# Mutations in a minibinder for a Gemmatimonas CHRD domain-containing protein

The target is a CHRD domain-containing protein from Gemmatimonas sp.

Target sequence: MTHRILAVAALATAVGLAACSENYAVISASAPEKTNFTTTLSGANEVPAVTTSATGWANWVLEDPNTLQYEIYVAGIDSITMAHFHANVAGQNGPVMAWFVPTEASRAPGVGNISVGTSGGILRQNRVSRASLTMVAPFTWDSVITRMRAGSTYLNIHTRRNPGGELRGQVGPGRRE

Starting binder sequence: EYDTDDPEDKFLVNYLVQKRMRERGASEEEIEEAHKELIKLFKEKIIKFKDLEEIKEFIEKLLQ

This is the structural model for those sequences.
Amino acid sequence: MTHRILAVAALATAVGLAACSENYAVISASAPEKTNFTTTLSGANEVPAVTTSATGWANWVLEDPNTLQYEIYVAGIDSITMAHFHANVAGQNGPVMAWFVPTEASRAPGVGNISVGTSGGILRQNRVSRASLTMVAPFTWDSVITRMRAGSTYLNIHTRRNPGGELRGQVGPGRRE
Amino acid sequence: EYDTDDPEDKFLVNYLVQKRMRERGASEEEIEEAHKELIKLFKEKIIKFKDLEEIKEFIEKLLQ
């Protein structure tokens, strides 16, 4: 697809005196849609906030319209049961939208036997597709991607001690692209 | 400039390695093993790249 830079502006020459100021209306031509996403995970982002020394981050790349590759990293966290996308903006709790842990097809909490020490590690790395990402009705692949771009989804890591979530991060645009 | 101490840049390098391996016909098992080795490498050494071309050169050398 041809990349278009939104460069057409309605130039206001309407100031009829010798001084001109240019105001752009930014014309909505498609810039390449964002394909890289990131979040930083903390207990402070939970609602209500959770006191924890656990930390983490996650990154996603939409390799093509139907393929998402990702990595979830955590440190200093015990007894992880679930990791999901939830649908809402920062500061608000929302329903589960998609499952990353436990993996594929599961929609049930794990038993809490996953812990990662303070030196950290990869909780989950995977490459999922429109057909293989475990999503919760009524959310669809397209709605997941749209929410990642709109800032209306967050990653939540649940533990036995914090079944409502211990680490949370709003998904936002990655720095590259 | 890219820096493997940065989580986003580390993820990008890892992703590009895996993508290149798939292009060459590597199995998912081979890709998983390479990922483990790359994590280990970046824990031992921070690598900086001037641009994407240096990343591509690194990947080709890694995958010989």
């Amino acid at each position: 697809m041809t990349h278009r830079i939104l460069a057409v502006a309605a130039l206001a020459t309407a100031v009829g005196l010798a001084a001109c100021s240019e105001n752009y209306a930014v014309i909505s031509a498609s810039a390449p849609e964002k394909t890289n996403f990131t979040t930083t995970l903390s207990g402070a982002n939970e609602v209500p906030a959770v006191t924890t020394s656990a930390t983490g981050w996650a990154n996603w790349v939409l390799e093509d319209p139907n393929t998402l590759q990702y990595e979830i990293y955590v440190a200093g966290i015990d007894s992880i049961t679930m990791a999901h996308f939830h649908a809402n903006v920062a500061g608000q709790n929302g329903p589960v939208m998609a499952w990353f842990v436990p993996t594929e097809a599961s929609r049930a909490p794990g038993v809490g036997n996953i812990s990662v020490g303070t030196s950290g590690g990869i909780l989950r790395q995977n490459r999922v597709s429109r057909a293989s990402l475990t999503m919760v009705a009524p959310f669809t692949w397209d709605s997941v991607i749209t929410r990642m771009r709109a800032g209306s989804t967050y990653l939540n890591i649940h533990t036995r001690r914090n079944p409502g979530g211990e680490l949370r991060g709003q998904v936002g645009p990655g720095r590259r692209e | 400039e890219y820096d493997t101490d940065d989580p986003e840049d580390k993820f990008l390098v890892n992703y590009l390695v895996q993508k290149r391996m798939r292009e060459r016909g590597a199995s998912e098992e081979e890709i998983e093993e390479a990922h483990k080795e790359l994590i280990k490498l970046f824990k031992e050494k921070i690598i900086k790249f001037k641009d994407l071309e240096e990343i591509k050169e690194f990947i080709e050398k890694l995958l010989q």

All structures here are computed rather than measured, and each outcome comes from comparing the predicted interfaces of two designs.

## Glutamine in place of Lys10

Lys10, in the binder's first helix, only grazes target Trp57. The mutation is computed to be favorable, and this mutant becomes the parent, the best design so far and the basis for further changes.

Gln10 has no lasting contact with the target, but the binder shifts and its Lys43 gains a hydrogen bond to the backbone of target Gly120. The benefit may be indirect, arising from the new placement or from removing a positive charge beside the binder's acidic residues.

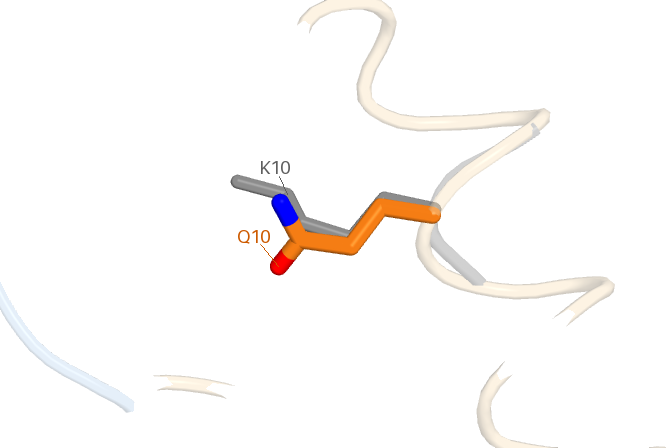
Glutamine in place of Lys10, with the old binder laid onto the new pose and the old side chain gray and the new orange; target residues, blue in these close-ups, are too distant to appear. Throughout, dashed lines are the polar contacts of just the one model drawn; some don't hold up in repeat predictions, and the text doesn't count them.

## Leucine in place of Lys61

Lys61 lies in the binder's third helix and makes no consistent contact with the target. This mutant ranks lower, so the lysine stays. Leucine forms no steady contact either, which leaves the decline unexplained by the interface.

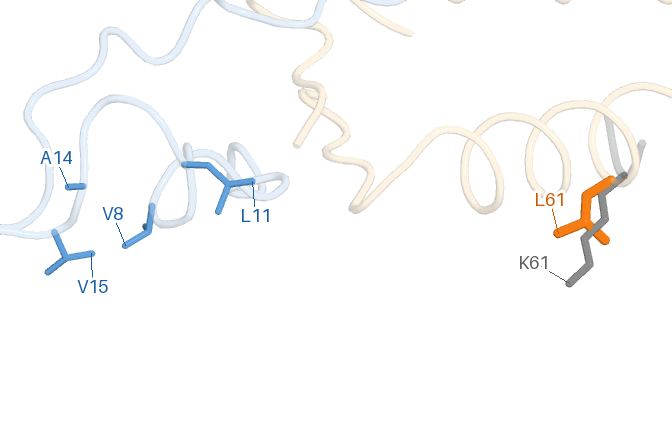
Leucine in place of Lys61, with target Val8, Leu11, Ala14 and Val15.

## Arginine in place of Glu8

Glu8, in the binder's first helix, rests against target Thr38 and Arg175. It forms both a salt bridge with Arg175 and a hydrogen bond to that residue's backbone.

Predicted affinity is much lower, and the mutation is dropped. In a shifted pose, Arg8 touches target Thr38 and Gly174 but has neither bond to Arg175. Reversing the charge probably turns an attraction into a repulsion.

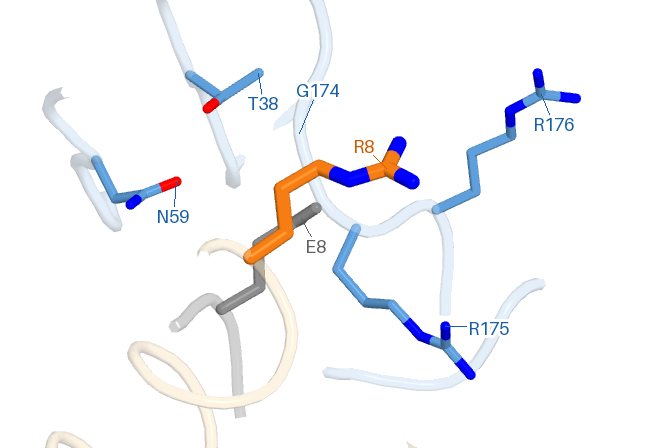
Arginine in place of Glu8, with target Thr38, Asn59, Gly174, Arg175 and Arg176.

## Arginine in place of Tyr15

Further along the same helix, Tyr15 lies against the target's strand residues Val61, Glu63 and Gln69. The change is computed to be strongly unfavorable and is discarded.

Arg15 still touches Val61 and Gln69 but loses Glu63, despite their opposite charges. The binder moves, bringing its Glu8 against target Gly174. A broad, rigid ring seems to cover this patch better than a flexible, charged chain.

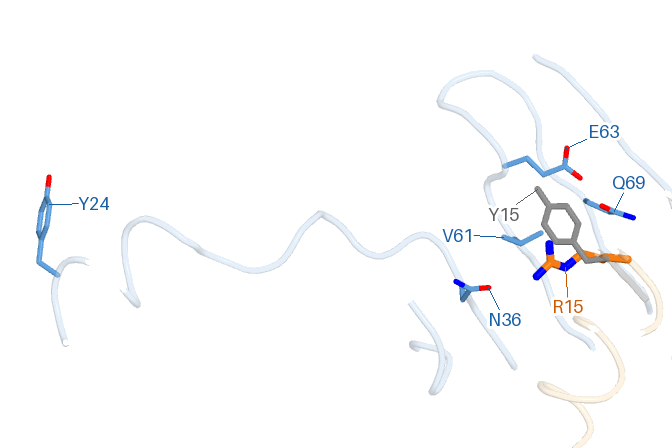
Arginine in place of Tyr15, with target Tyr24, Asn36, Val61, Glu63 and Gln69.

## Leucine in place of Glu57

Glu57, in the binder's third helix, has no regular partner on the target. The mutant ranks about level with the parent, which is retained. Although the pose changes, leucine finds no partner either, so its hydrophobic surface apparently adds little.

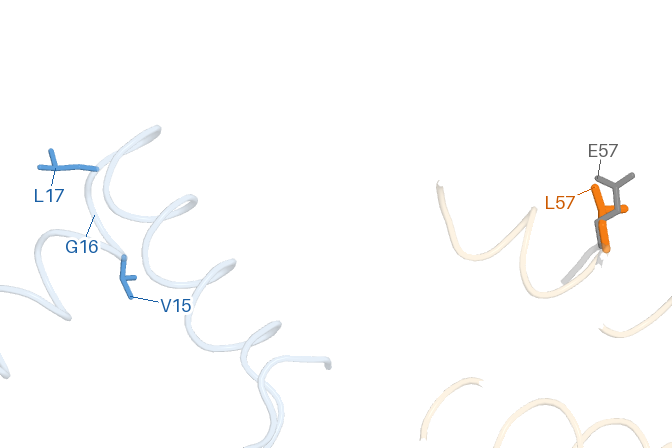
Leucine in place of Glu57, with target Val15, Gly16 and Leu17.

## Threonine in place of Glu33

In the binder's second helix, Glu33 has no sustained contact with the target. Predicted affinity is essentially unchanged, and the mutation is not carried forward. The binder shifts, but Thr33 also remains unengaged, suggesting that the interface does not need this negative charge.

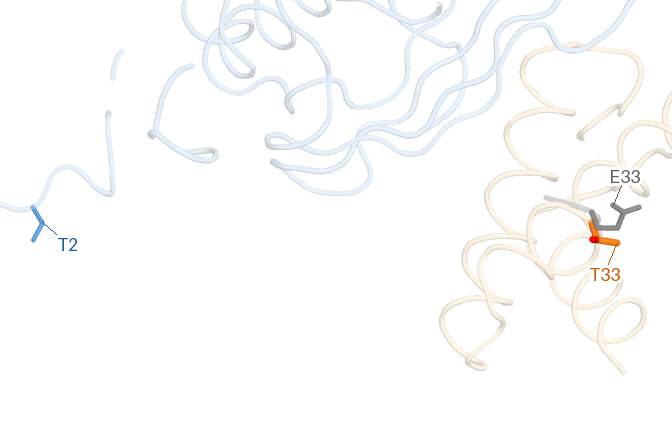
Threonine in place of Glu33, with target Thr2.

## Asparagine in place of Asp9

Asp9, in the binder's first helix, forms salt bridges with two target loop residues, Arg175 and Arg176. This mutant ranks far below the parent and is set aside.

No reliable pose emerges, so the contacts of Asn9 cannot be described. Asparagine is close to aspartate in size and shape but is neutral, which points to charge as the property that matters beside the two arginines.

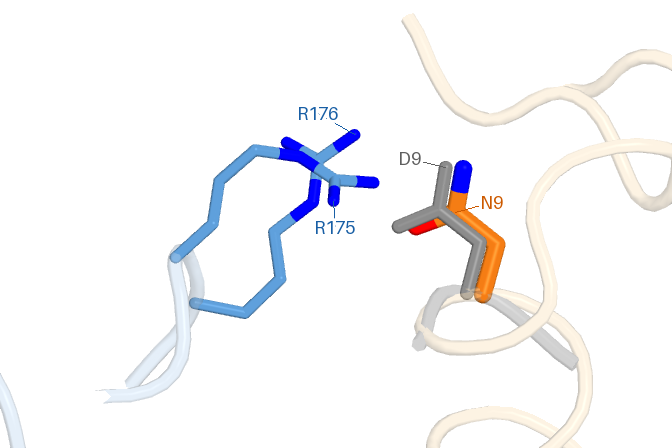
Asparagine in place of Asp9, laid onto the parent's pose, with target Arg175 and Arg176.

## Glutamate in place of Phe11

From the binder's first helix, Phe11 presses against the target strands at Asn59, Trp60, Val61, Tyr70 and Glu71. Predicted affinity falls sharply, and phenylalanine is kept.

The mutant cannot be placed on the target with confidence. Glutamate would remove a large nonpolar surface and put a charge that is costly to bury near target Glu71. Either effect could contribute.

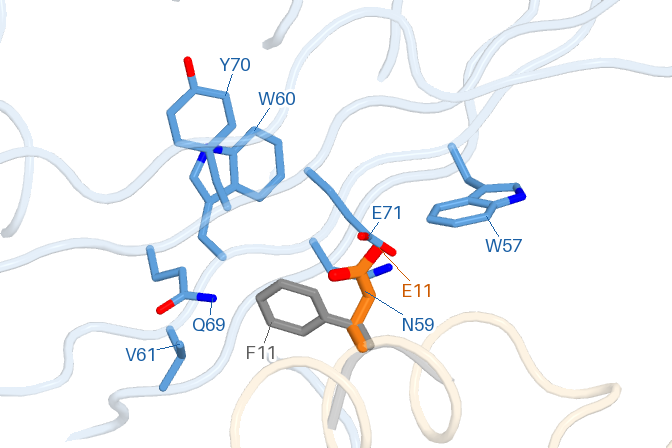
Glutamate in place of Phe11, laid onto the parent's pose, with target Trp57, Asn59, Trp60, Val61, Gln69, Tyr70 and Glu71.

## Serine in place of Gln18

Gln18, in the binder's first helix, hydrogen-bonds to both Gln69 and Gln125 of the target. The mutation is computed to be unfavorable, and the parent stands.

Ser18 keeps only the bond to Gln69. As the pose adjusts, binder His35 leaves target Ile122 and settles against target Glu71. Serine is probably too short to link the two glutamines.

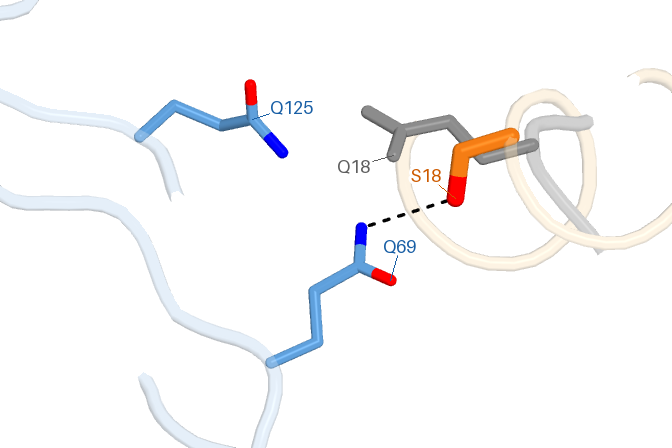
Serine in place of Gln18, with target Gln69 and Gln125.

## Lysine in place of Arg22

Arg22, also in the binder's first helix, lies against target Arg127, although both are positively charged. The mutant ranks much lower and is not kept.

Its pose is too uncertain to interpret. The flat guanidinium groups of two arginines can stack despite their like charges, so one possibility is that lysine retains the repulsion while losing this packing.

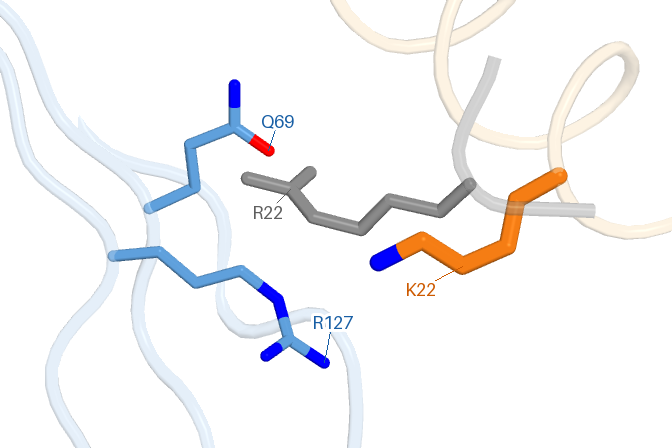
Lysine in place of Arg22, with target Gln69 and Arg127.

## Valine in place of Lys45

Lys45 sits in a binder loop, with no persistent contact to the target. Predicted affinity is far lower with valine, so the parent is unchanged.

There is no dependable pose, and no lost contact accounts for the result. A branched, hydrophobic side chain might disturb the binder's own shape here, but that is conjecture.

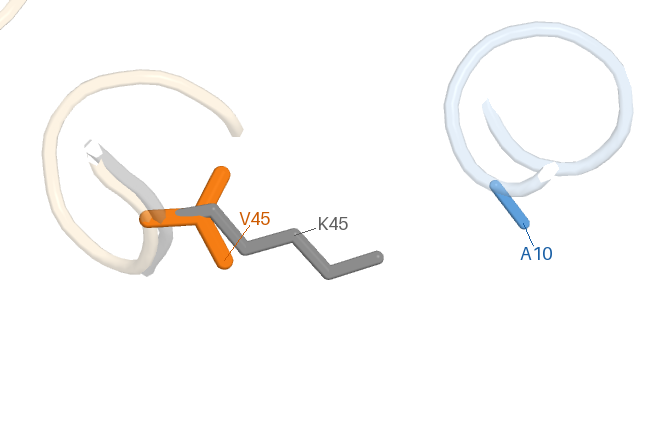
Valine in place of Lys45, laid onto the parent's pose, with target Ala10.

## Histidine in place of Gln18

The parent still has Gln18 linking target Gln69 and Gln125 through hydrogen bonds. Histidine is computed to be highly unfavorable and is not adopted.

The prediction settles on no convincing pose. Histidine can donate and accept hydrogen bonds, but its rigid ring may be unable to present those groups where glutamine's flexible amide does.

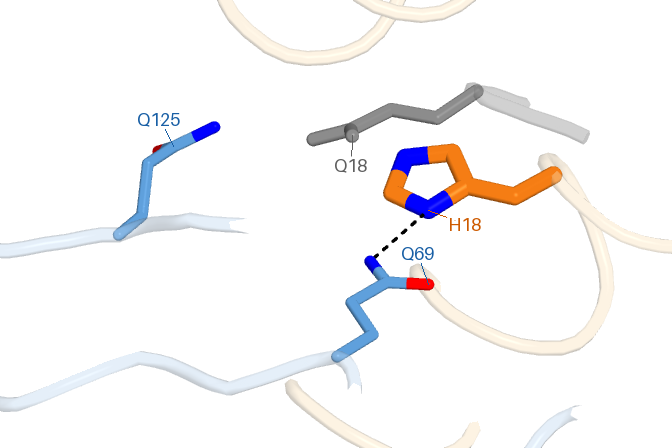
Histidine in place of Gln18, with target Gln69 and Gln125.

## Lysine in place of Asp6

Asp6, in the loop before the binder's first helix, makes a salt bridge with target Arg175. The mutant ranks far lower, and aspartate remains.

Lys6 has no stable partner, and binder Glu8 also loses its salt bridge to Arg175. In the shifted pose, binder Glu1 and Tyr2 switch from target Arg176 to Arg175, while binder Leu12 meets target Glu177. One reversed charge appears to upset the whole network around the arginines, and the new contacts do not compensate.

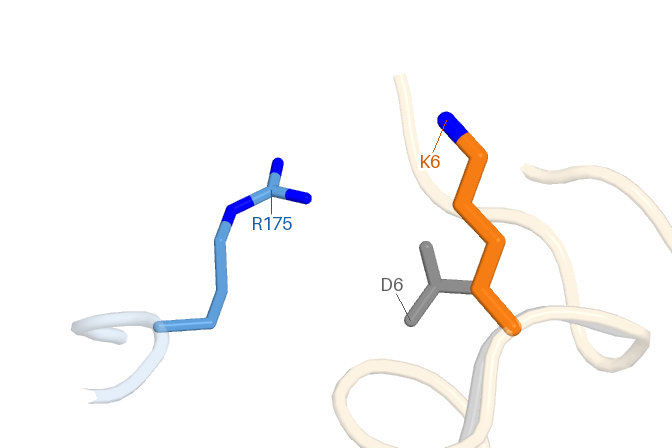
Lysine in place of Asp6, with target Arg175.

## Aspartate in place of Gln18

This mutation puts a short, acidic side chain where binder Gln18 bonds to target Gln69 and Gln125. Predicted affinity is lower, so glutamine is retained.

Like serine, Asp18 bonds only to Gln69, and the accompanying shift again separates binder His35 from target Ile122. Binder Lys43 gains a hydrogen bond to the backbone of target Ser119. Together, the substitutions at this position suggest that joining both target glutamines takes the reach and flexibility of glutamine, and that polarity alone is insufficient.

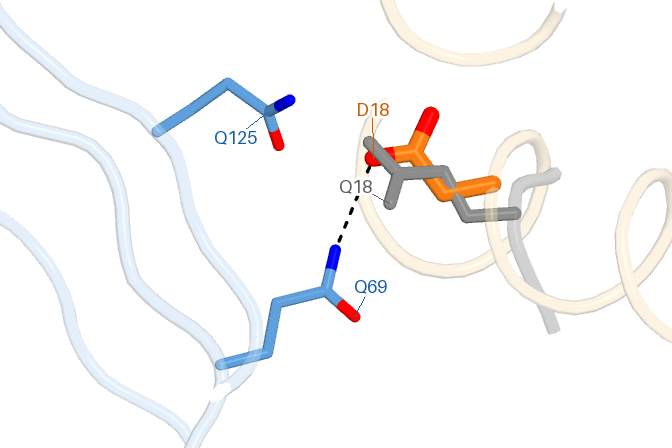
Aspartate in place of Gln18, with target Gln69 and Gln125.

## Tyrosine in place of His35

His35, in the binder's second helix, hydrogen-bonds to target Glu71 and rests against target Ile122 and Gln125. The mutant ranks higher and becomes the new parent.

Tyr35 keeps the same partners in an adjusted pose, so the contacts alone do not explain the gain. Its larger ring may cover Ile122 more fully while its hydroxyl serves as the donor to Glu71.

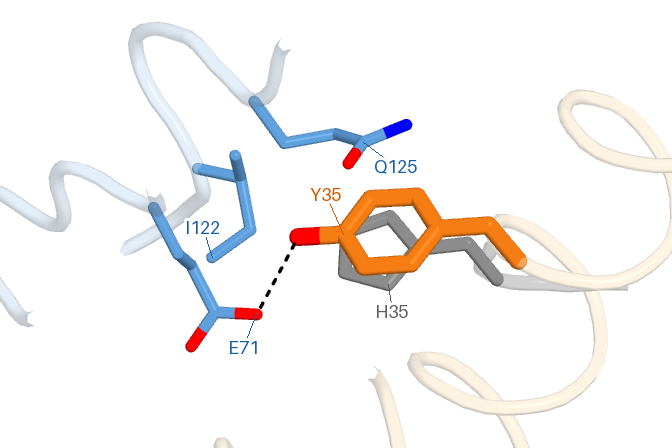
Tyrosine in place of His35, with target Glu71, Ile122 and Gln125.

## The resulting design

The best design carries glutamine in place of Lys10 and tyrosine in place of His35. It ranks higher than the starting binder, and its interface is predicted with confidence.

Final binder sequence: EYDTDDPEDQFLVNYLVQKRMRERGASEEEIEEAYKELIKLFKEKIIKFKDLEEIKEFIEKLLQ

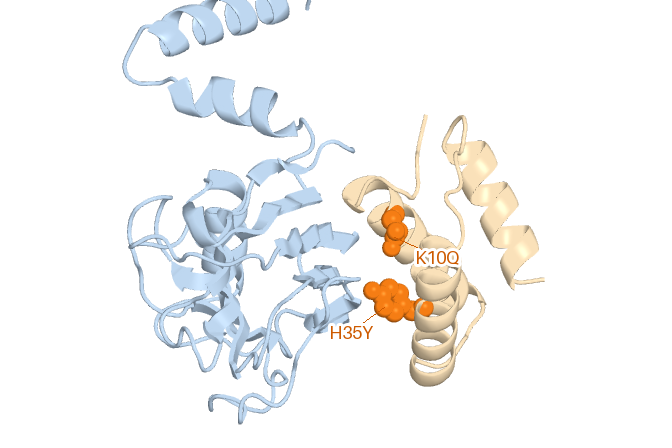
The whole final complex, with the target pale blue, the binder pale orange and the side chains that differ from the start as orange spheres.

## What this target wants from a binder

The predictions favor acidic side chains at binder positions 6, 8 and 9, facing target Arg175 and Arg176. On the target's strands, they favor aromatic rings: Phe11 over the patch around Trp60 and Tyr70, Tyr15 against Val61, Glu63 and Gln69, and Tyr35 against Ile122 with a hydrogen bond to Glu71.

Binder position 18 does best with glutamine, which spans target Gln69 and Gln125, and position 22 prefers arginine to lysine beside target Arg127. Neutral glutamine is favored over lysine at position 10. The final model also has hydrogen bonds from binder Asn14, Glu32 and Lys43 to target Glu71, Gln125 and Gly120, respectively, though these binder positions are untested.

The predictions argue against neutralizing or reversing the acidic cluster's charges, exchanging Phe11 or Tyr15 for charged residues, and shortening or stiffening the side chain at position 18. Positions without steady target contacts also call for care: the changes at binder positions 33 and 57 make little difference, but hydrophobic replacements for Lys45 and Lys61 lower predicted affinity.